# Reading a nanobody interface with chloramphenicol acetyltransferase

The target is bacterial chloramphenicol acetyltransferase: MIPGVTVGDGAIIGARSVVAKDVPPYTVVAGNPARPVKKRFDDNITKTLLEICWWDWPLEKIESNIEAIMGADIKALKQTHDEDDGGTTAHRSSC

The starting nanobody, numbered sequentially like the target: QVQLVESGGGLVQAGGSLRLSCAASGFEDDDYIEAWYRQAPGKEREWVAAILVGYGGPKYADSVKGRFTISRDNAKNTVYLQMNSLKPEDTAVYYCYVLDSGSYWGQGTQVTVSA

The predicted pose of the binder on its target:
């Protein structure tokens, strides 16, 4: 990987790939040089996951929500996110 | 099918170190989590350290930050827990955990830290 390159959260880098440019979140890249192959989820799901940032949650919260995380159940994840943070922030933030 | 084989537990004096290993097979290359949990006698199981594959660096429980290091050797498909500066309160059965298409647990390895 070239120094200064950013790999977005949830990105997948294919085996034996050479990453020479930033990789967008939730994007599968492969090859030499690596190129986008596909997006993991549609844009609405990806946008919501990046607003929730479940990977920044305390470990216990991640554990309690693991099935929703693995299934990209954004309805469930958003409800859990809003319940924990809704009293202080009603606004989305990027990771 | 995921299979987990743990090793490295034992008896150690306070201030000492141990390295736990969890050899895994049958992993798929999609999303997964690799973690260590522990359970002390009479207490609930707790998450100690985790690798969230594809989501930045490792995570640690506050009680072990700076003392424990989780790492992975991709060539051996093995997850390690390096435990330094061990304390009697670290005494527990340590479990390897992998989340792939399902949840998989190792059988546990006993770590005992004597004063």
């Amino acid at each position: 990987m070239i120094p200064g390159v950013t790999v977005g959260d949830g990105a997948i880098i294919g085996a034996r790939s050479v990453v020479a440019k930033d990789v967008p979140p939730y994007t599968v890249v492969a090859g030499n040089p690596a190129r986008p192959v596909k997006k993991r989820f549609d844009d609405n799901i990806t946008k919501t996951l990046l607003e929730i940032c479940w990977w920044d949650w305390p470990l216990e919260k991640i554990e309690s929500n693991i099935e929703a995380i693995m299934g990209a159940d954004i309805k469930a994840l958003k409800q859990t996110h809003d319940e924990d943070d809704g009293g202080t922030t009603a606004h989305r933030s990027s990771c | 099918q995921v299979q987990l084989v743990e090793s490295g537990g034992g008896l150690v004096q306070a201030g000492g170190s141990l390295r736990l290993s969890c050899a895994a097979s049958g992993f798929e290359d999609d999303d997964y989590i690799e973690a260590w949990y522990r359970q002390a006698p009479g207490k609930e199981r707790e998450w100690v350290a985790a690798i969230l594959v594809g989501y930045g660096g490792p995570k640690y429980a506050d009680s072990v930050k700076g003392r424990f290091t989780i790492s992975r050797d991709n060539a051996k498909n093995t997850v390690y827990l390096q435990m330094n500066s061990l304390k009697p309160e670290d005494t527990a059965v340590y479990y390897c955990y992998v989340l792939d298409s399902g949840s998989y647990w190792g059988q546990g390895t006993q770590v005992t830290v004597s004063a």

All structures and binding effects here are computed, and none has been tested experimentally.

## The CDR1 and CDR2 loops

Problem: With serine in place of the binder's Asp29 and lysine in place of Gly54, is the variant an upgrade or a downgrade?

Solution: A predicted downgrade. Asp29 has no steady contact, while Gly54 makes a backbone-to-backbone hydrogen bond with the target's Gly10. The variant finds no reliable pose, and neither mutation can be singled out.

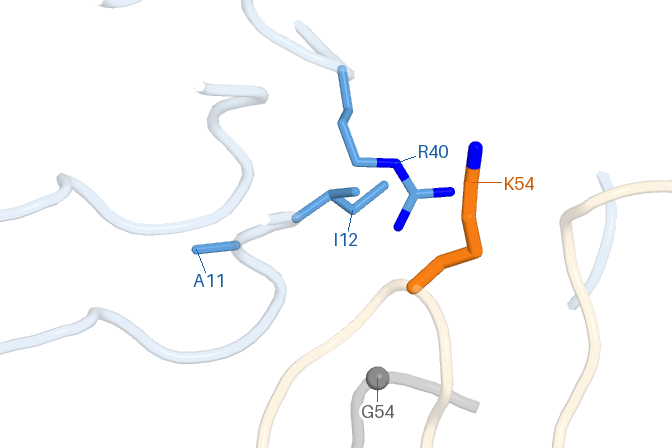
Lysine in place of Gly54 near target Ala11, Ile12 and Arg40, with the old residue gray, the new orange and the target blue. The close-ups each come from a single predicted structure, whose polar contacts are dashed; the description keeps to bonds found in a majority of the models.

Problem: Can tyrosine in place of the binder's Ile33 be regarded as beneficial?

Solution: No, it is predicted to be detrimental. Isoleucine grazes the target's helical Ile62 and Ile66, whereas tyrosine leaves the placement uncertain. The ring may fit this spot poorly.

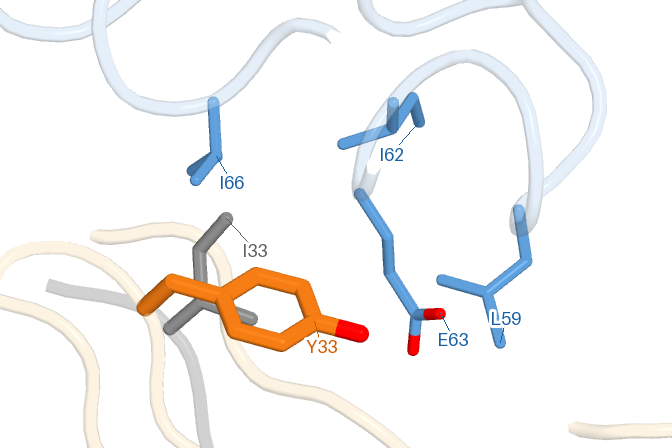
Tyrosine in place of Ile33, with target Leu59, Ile62, Glu63 and Ile66.

Problem: Does arginine in place of the binder's Gly54 favour or disfavour binding?

Solution: It disfavours predicted binding. The backbone bond to target Gly10 gives way to an uncertain pose, as with lysine. Long, positive side chains seem unsuited to this loop.

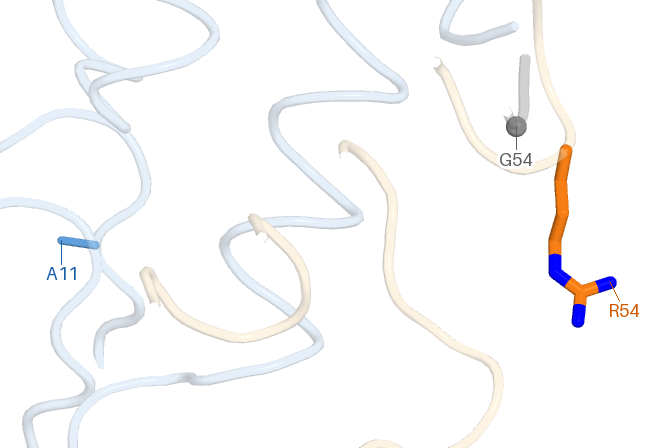
Arginine in place of Gly54, beside target Ala11.

Problem: Does the variant with asparagine in place of the binder's Gly54 lose affinity?

Solution: No, it makes a large predicted gain and becomes the parent sequence. The bond to target Gly10 survives, while the binder's Asp30 now rests on target Ile12 and its Leu99 on target Glu63. A compact, neutral side chain may help seat the whole nanobody.

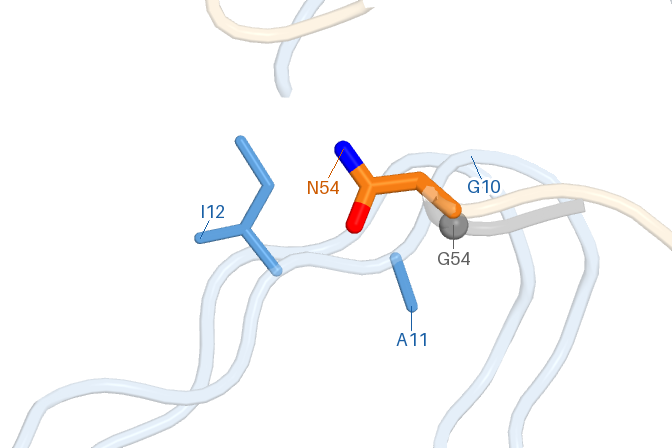
Asparagine in place of Gly54, with target Gly10, Ala11 and Ile12.

Problem: Are leucine in place of the binder's Ala50 and serine in place of Asn54 an upgrade or a downgrade?

Solution: A large predicted downgrade. In the parent sequence, Ala50 lies against target Leu59 and Asn54 bonds to target Gly10. No dependable pose remains, and the contacts do not reveal which mutation is responsible.

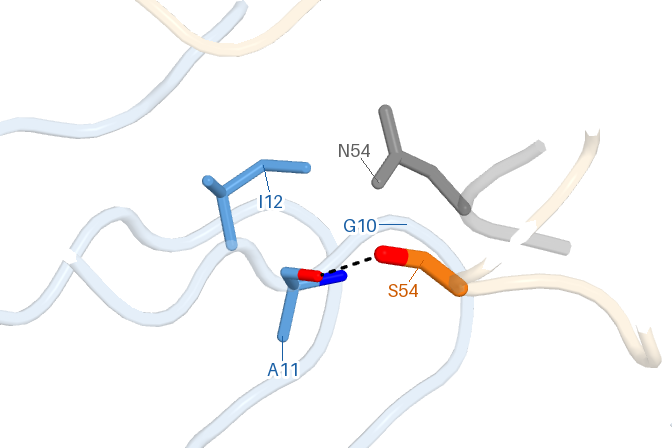
Serine in place of Asn54, with target Gly10, Ala11 and Ile12.

## CDR3 and the target's Glu63

Problem: Is glutamate in place of the binder's Tyr97 beneficial for engaging the target?

Solution: No, it is predicted to be highly detrimental. Tyrosine only brushes target Glu63, and glutamate yields no convincing complex. Repulsion between the negative charges is a likely cause.

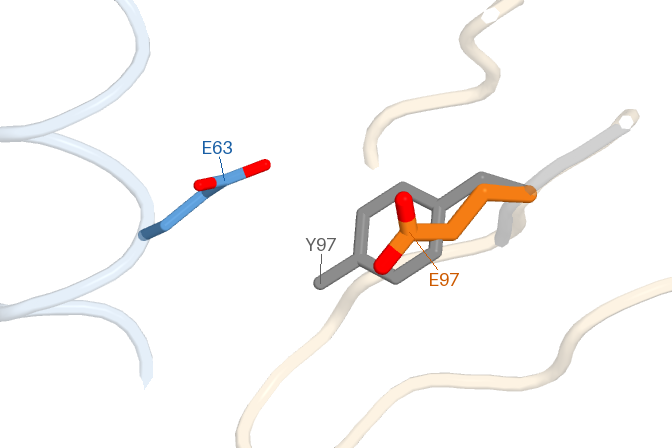
Glutamate in place of Tyr97, overlaid on the earlier pose near target Glu63.

Problem: Do arginine in place of the binder's Tyr97 and serine in place of Asp100 favour or disfavour binding?

Solution: They favour predicted binding, and both enter the parent sequence. Arg97 turns a glancing contact with target Glu63 into a salt bridge, while Ser100, like aspartate, just skims target Ile66 and Met70. Charge pairing is a plausible explanation, though the mutations are not separated.

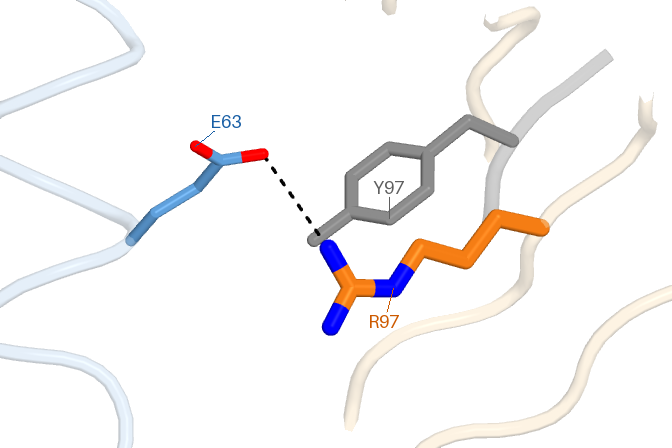
Arginine in place of Tyr97, with target Glu63.

## The hydrophobic surface and its edges

Problem: With isoleucine in place of the binder's Leu52 and phenylalanine in place of Tyr55, does the variant lose affinity?

Solution: No, predicted affinity is about the same, and the parent sequence stays. Leu52 touches target Trp55, and isoleucine reaches Trp54 too. Phenylalanine keeps tyrosine's contacts with target Asp9, Gly10, Tyr26, Trp54 and Trp55, but lacks the hydroxyl that bonds to Tyr26. Gain and loss may cancel.

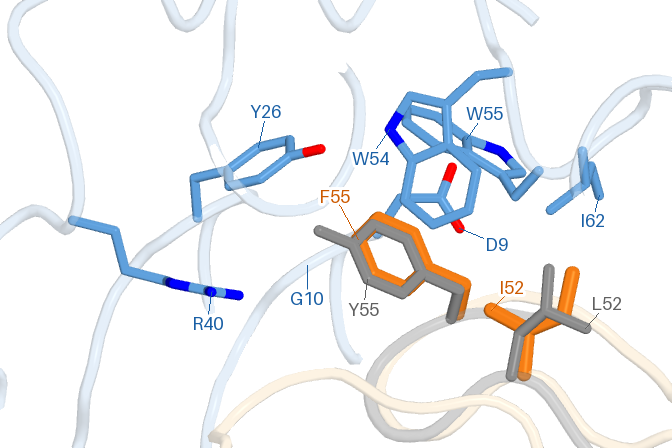
Isoleucine in place of Leu52 and phenylalanine in place of Tyr55, with target Asp9, Gly10, Tyr26, Trp54 and Trp55.

Problem: Are leucine in place of the binder's Ile33 and aspartate in place of Leu99 an upgrade or a downgrade?

Solution: A steep predicted downgrade, with no trustworthy pose. Ile33 lightly touches target Ile62 and Ile66, and Leu99 leans on Ile66. A charge against that greasy surface is probably costly, although Leu33 may contribute.

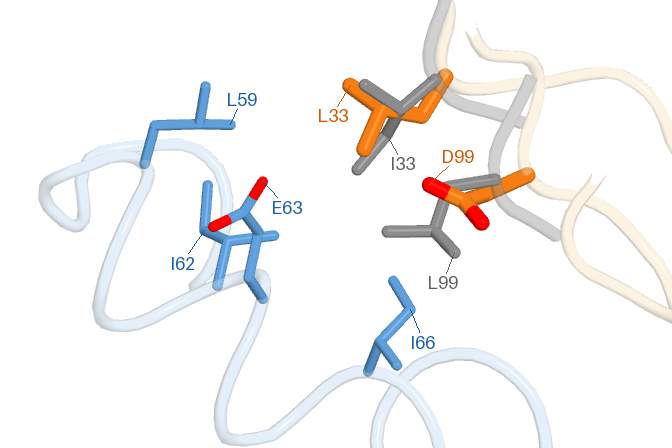
Leucine in place of Ile33 and aspartate in place of Leu99, overlaid on the earlier pose near target Leu59, Ile62, Glu63 and Ile66.

Problem: Can phenylalanine in place of the binder's Asp31 be considered beneficial?

Solution: No, it is modelled as detrimental. Asp31 forms a salt bridge with target Arg40 in the parent sequence, and the ring trades this for contact with target Trp54, Ile66 and Ile69. The binder's Ile33 reaches target Leu59 and its Tyr55 bonds to Arg40, but its Asn54 loses packing against Gly10. The new contacts apparently cannot repay the losses.

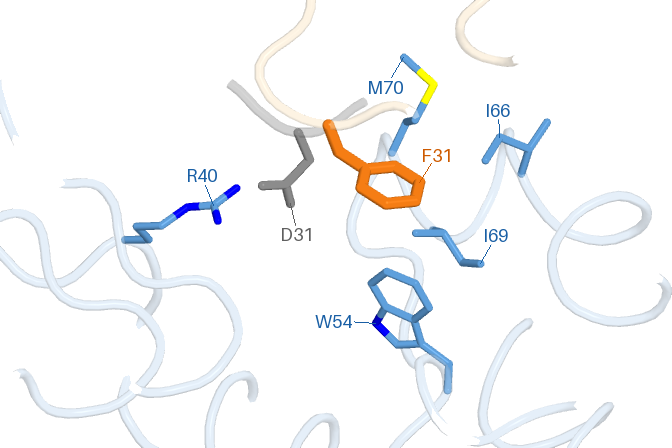
Phenylalanine in place of Asp31, with target Arg40, Trp54, Ile66, Ile69 and Met70.

Problem: Do phenylalanines in place of the binder's Asp31 and Ile33 favour or disfavour binding?

Solution: They strongly disfavour predicted binding. The salt bridge to target Arg40 disappears, and neither ring makes steady contact. The binder's Asn54 gains target Ala11, but its Asp30 leaves Ile12. The second ring may keep the first from settling.

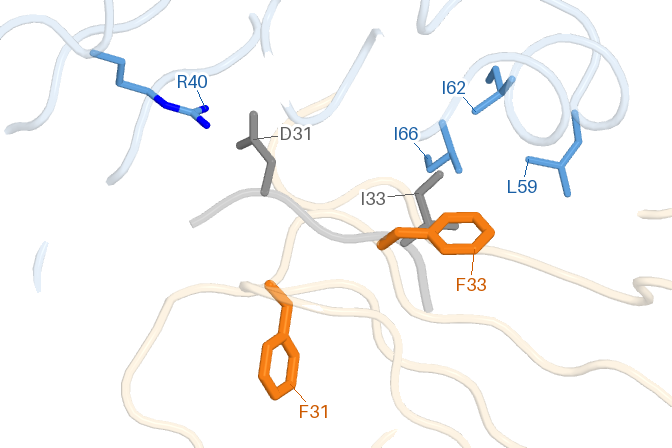
Phenylalanines in place of Asp31 and Ile33, with target Arg40, Leu59, Ile62 and Ile66.

Problem: With valine in place of the binder's Asn54 and asparagine in place of Arg97, does the variant lose affinity?

Solution: Yes, predicted affinity falls. Valine preserves the backbone bond and packing with target Gly10, and the binder's Asp31 gains packing against target Arg40. Shorter, uncharged Asn97 loses hold of target Glu63, making the missing salt bridge the likelier cause.

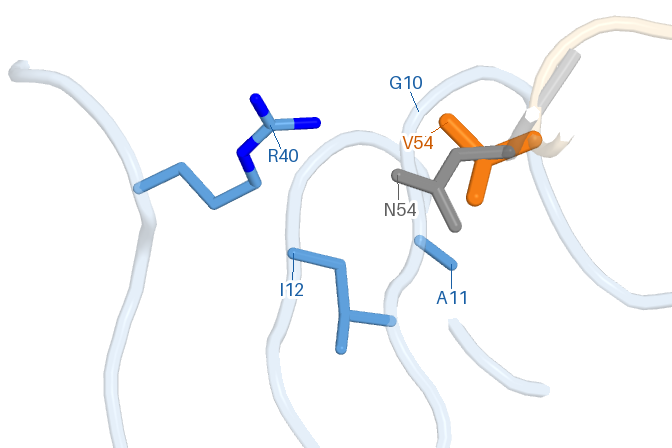
Valine in place of Asn54, with target Gly10, Ala11, Ile12 and Arg40.

## Around the target's tryptophans and Leu59

Problem: Are serine in place of the binder's Asp30 and isoleucine in place of Leu52 an upgrade or a downgrade?

Solution: A predicted upgrade, and both join the parent sequence. Serine touches target Ile12 more lightly than aspartate, while isoleucine again adds target Trp54 to Trp55, this time with the binder's Tyr55 intact. Broader hydrophobic contact may help, as may removing a charge beside Ile12.

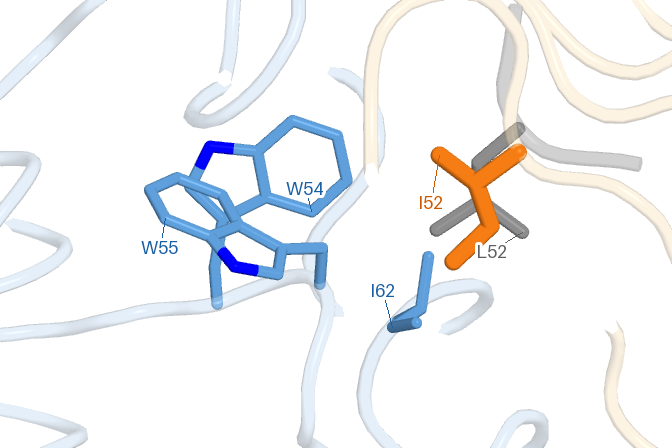
Isoleucine in place of Leu52, with target Trp54, Trp55 and Ile62.

Problem: Can lysine in place of the binder's Tyr55 and arginine in place of Gly56 be regarded as beneficial?

Solution: No, they are predicted to be very detrimental. Glycine merely grazes target Asp9 and Trp55, whereas Arg56 lies against Trp55 and forms a salt bridge with target Asp56. Lysine, however, keeps only Asp9 of tyrosine's partners. The pose shifts, trading contacts with target Leu59, Glu60 and Met70 for others along the helices. A salt bridge seems poor compensation for the ring.

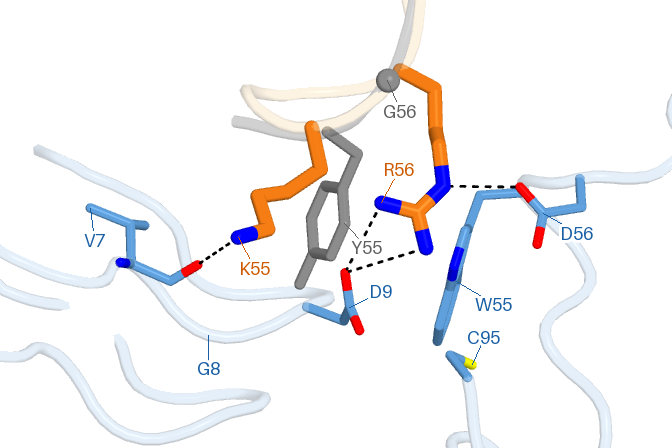
Lysine in place of Tyr55 and arginine in place of Gly56 near target Asp9, Trp55 and Asp56, with the old binder overlaid on the new pose.

Problem: Do phenylalanine in place of the binder's Lys59 and asparagine in place of Arg97 favour or disfavour binding?

Solution: They sharply disfavour predicted binding, leaving no credible pose. Lys59 donates hydrogen bonds to the backbone of target Trp55 and Trp57, which a phenyl ring cannot do. Removing Arg97's partnership with target Glu63 probably compounds the loss.

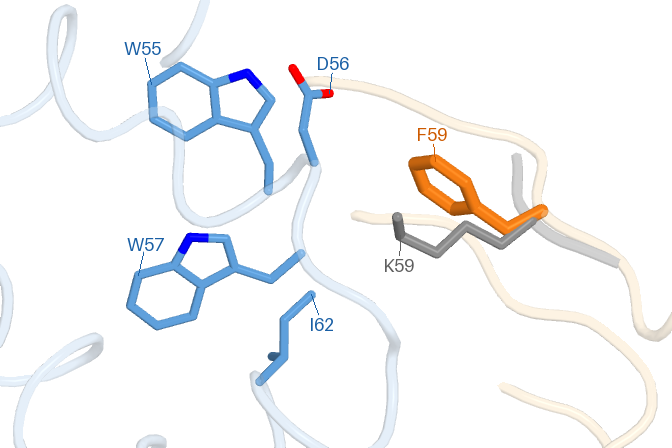
Phenylalanine in place of Lys59, overlaid on the earlier pose near target Trp55, Asp56, Trp57 and Ile62.

Problem: Does the variant with leucine in place of the binder's Ile33 lose affinity?

Solution: Yes, a loss is expected. Isoleucine now sits against target Ile62, while leucine meets target Leu59 instead. The two are the same size, so branching and fit probably matter.

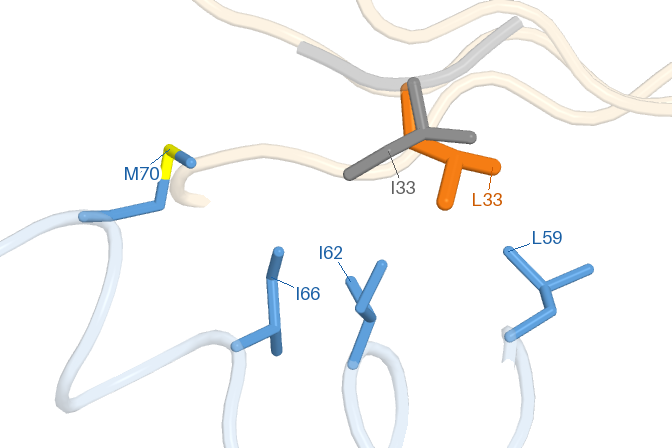
Leucine in place of Ile33, with target Leu59, Ile62, Ile66 and Met70.

Problem: Is tyrosine in place of the binder's Ala50 an upgrade or a downgrade?

Solution: A predicted upgrade, and it is kept. Both residues contact target Leu59, while the binder's Lys59 loses its bond to target Trp57. The ring may cover the leucine more fully, but the contacts alone do not explain the gain.

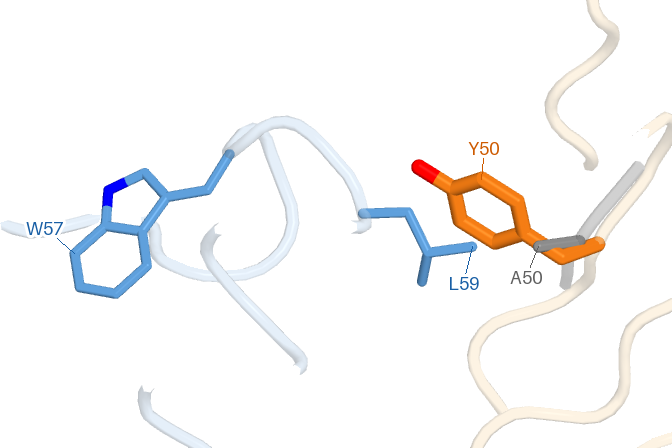
Tyrosine in place of Ala50, with target Trp57 and Leu59.

## What this target wants

The best design carries Ser30, Tyr50, Ile52, Asn54, Arg97 and Ser100, and is predicted to bind far better than the start, with a confidently modelled interface: QVQLVESGGGLVQAGGSLRLSCAASGFEDSDYIEAWYRQAPGKEREWVAYIIVNYGGPKYADSVKGRFTISRDNAKNTVYLQMNSLKPEDTAVYYCRVLSSGSYWGQGTQVTVSA

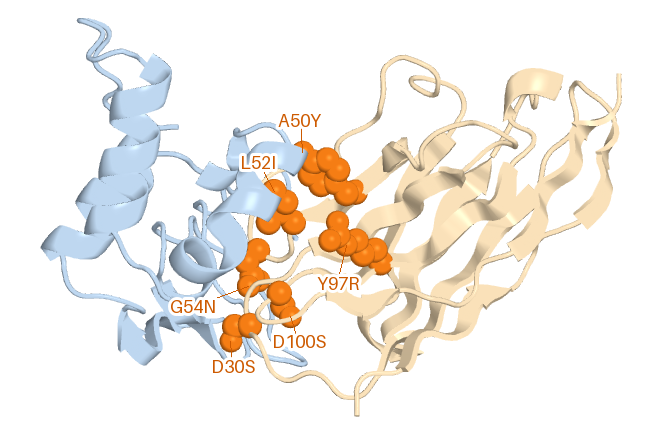
The final complex, with the target pale blue, the binder pale orange and the mutated side chains as orange spheres.

The predictions favour hydrophobic cover for the target's helices: the binder's Trp47 and Tyr50 on Leu59, Ile52 on the tryptophans, and Leu99 on Ile66. At the target's Gly10 loop, they favour the binder's compact Asn54, bonding through its backbone, and aromatic Tyr55, which also bonds to target Tyr26. Complementary charges complete the interface, with the binder's Asp31 facing target Arg40 and its Arg97 facing Glu63.

On the binder, the predictions argue against long, positive side chains at 54, an acid at 97, a ring at 31, and leucine or aromatics in place of Ile33. From paired mutations, they also caution against losing Arg97, Lys59 or the ring at 55, and against an acid at 99.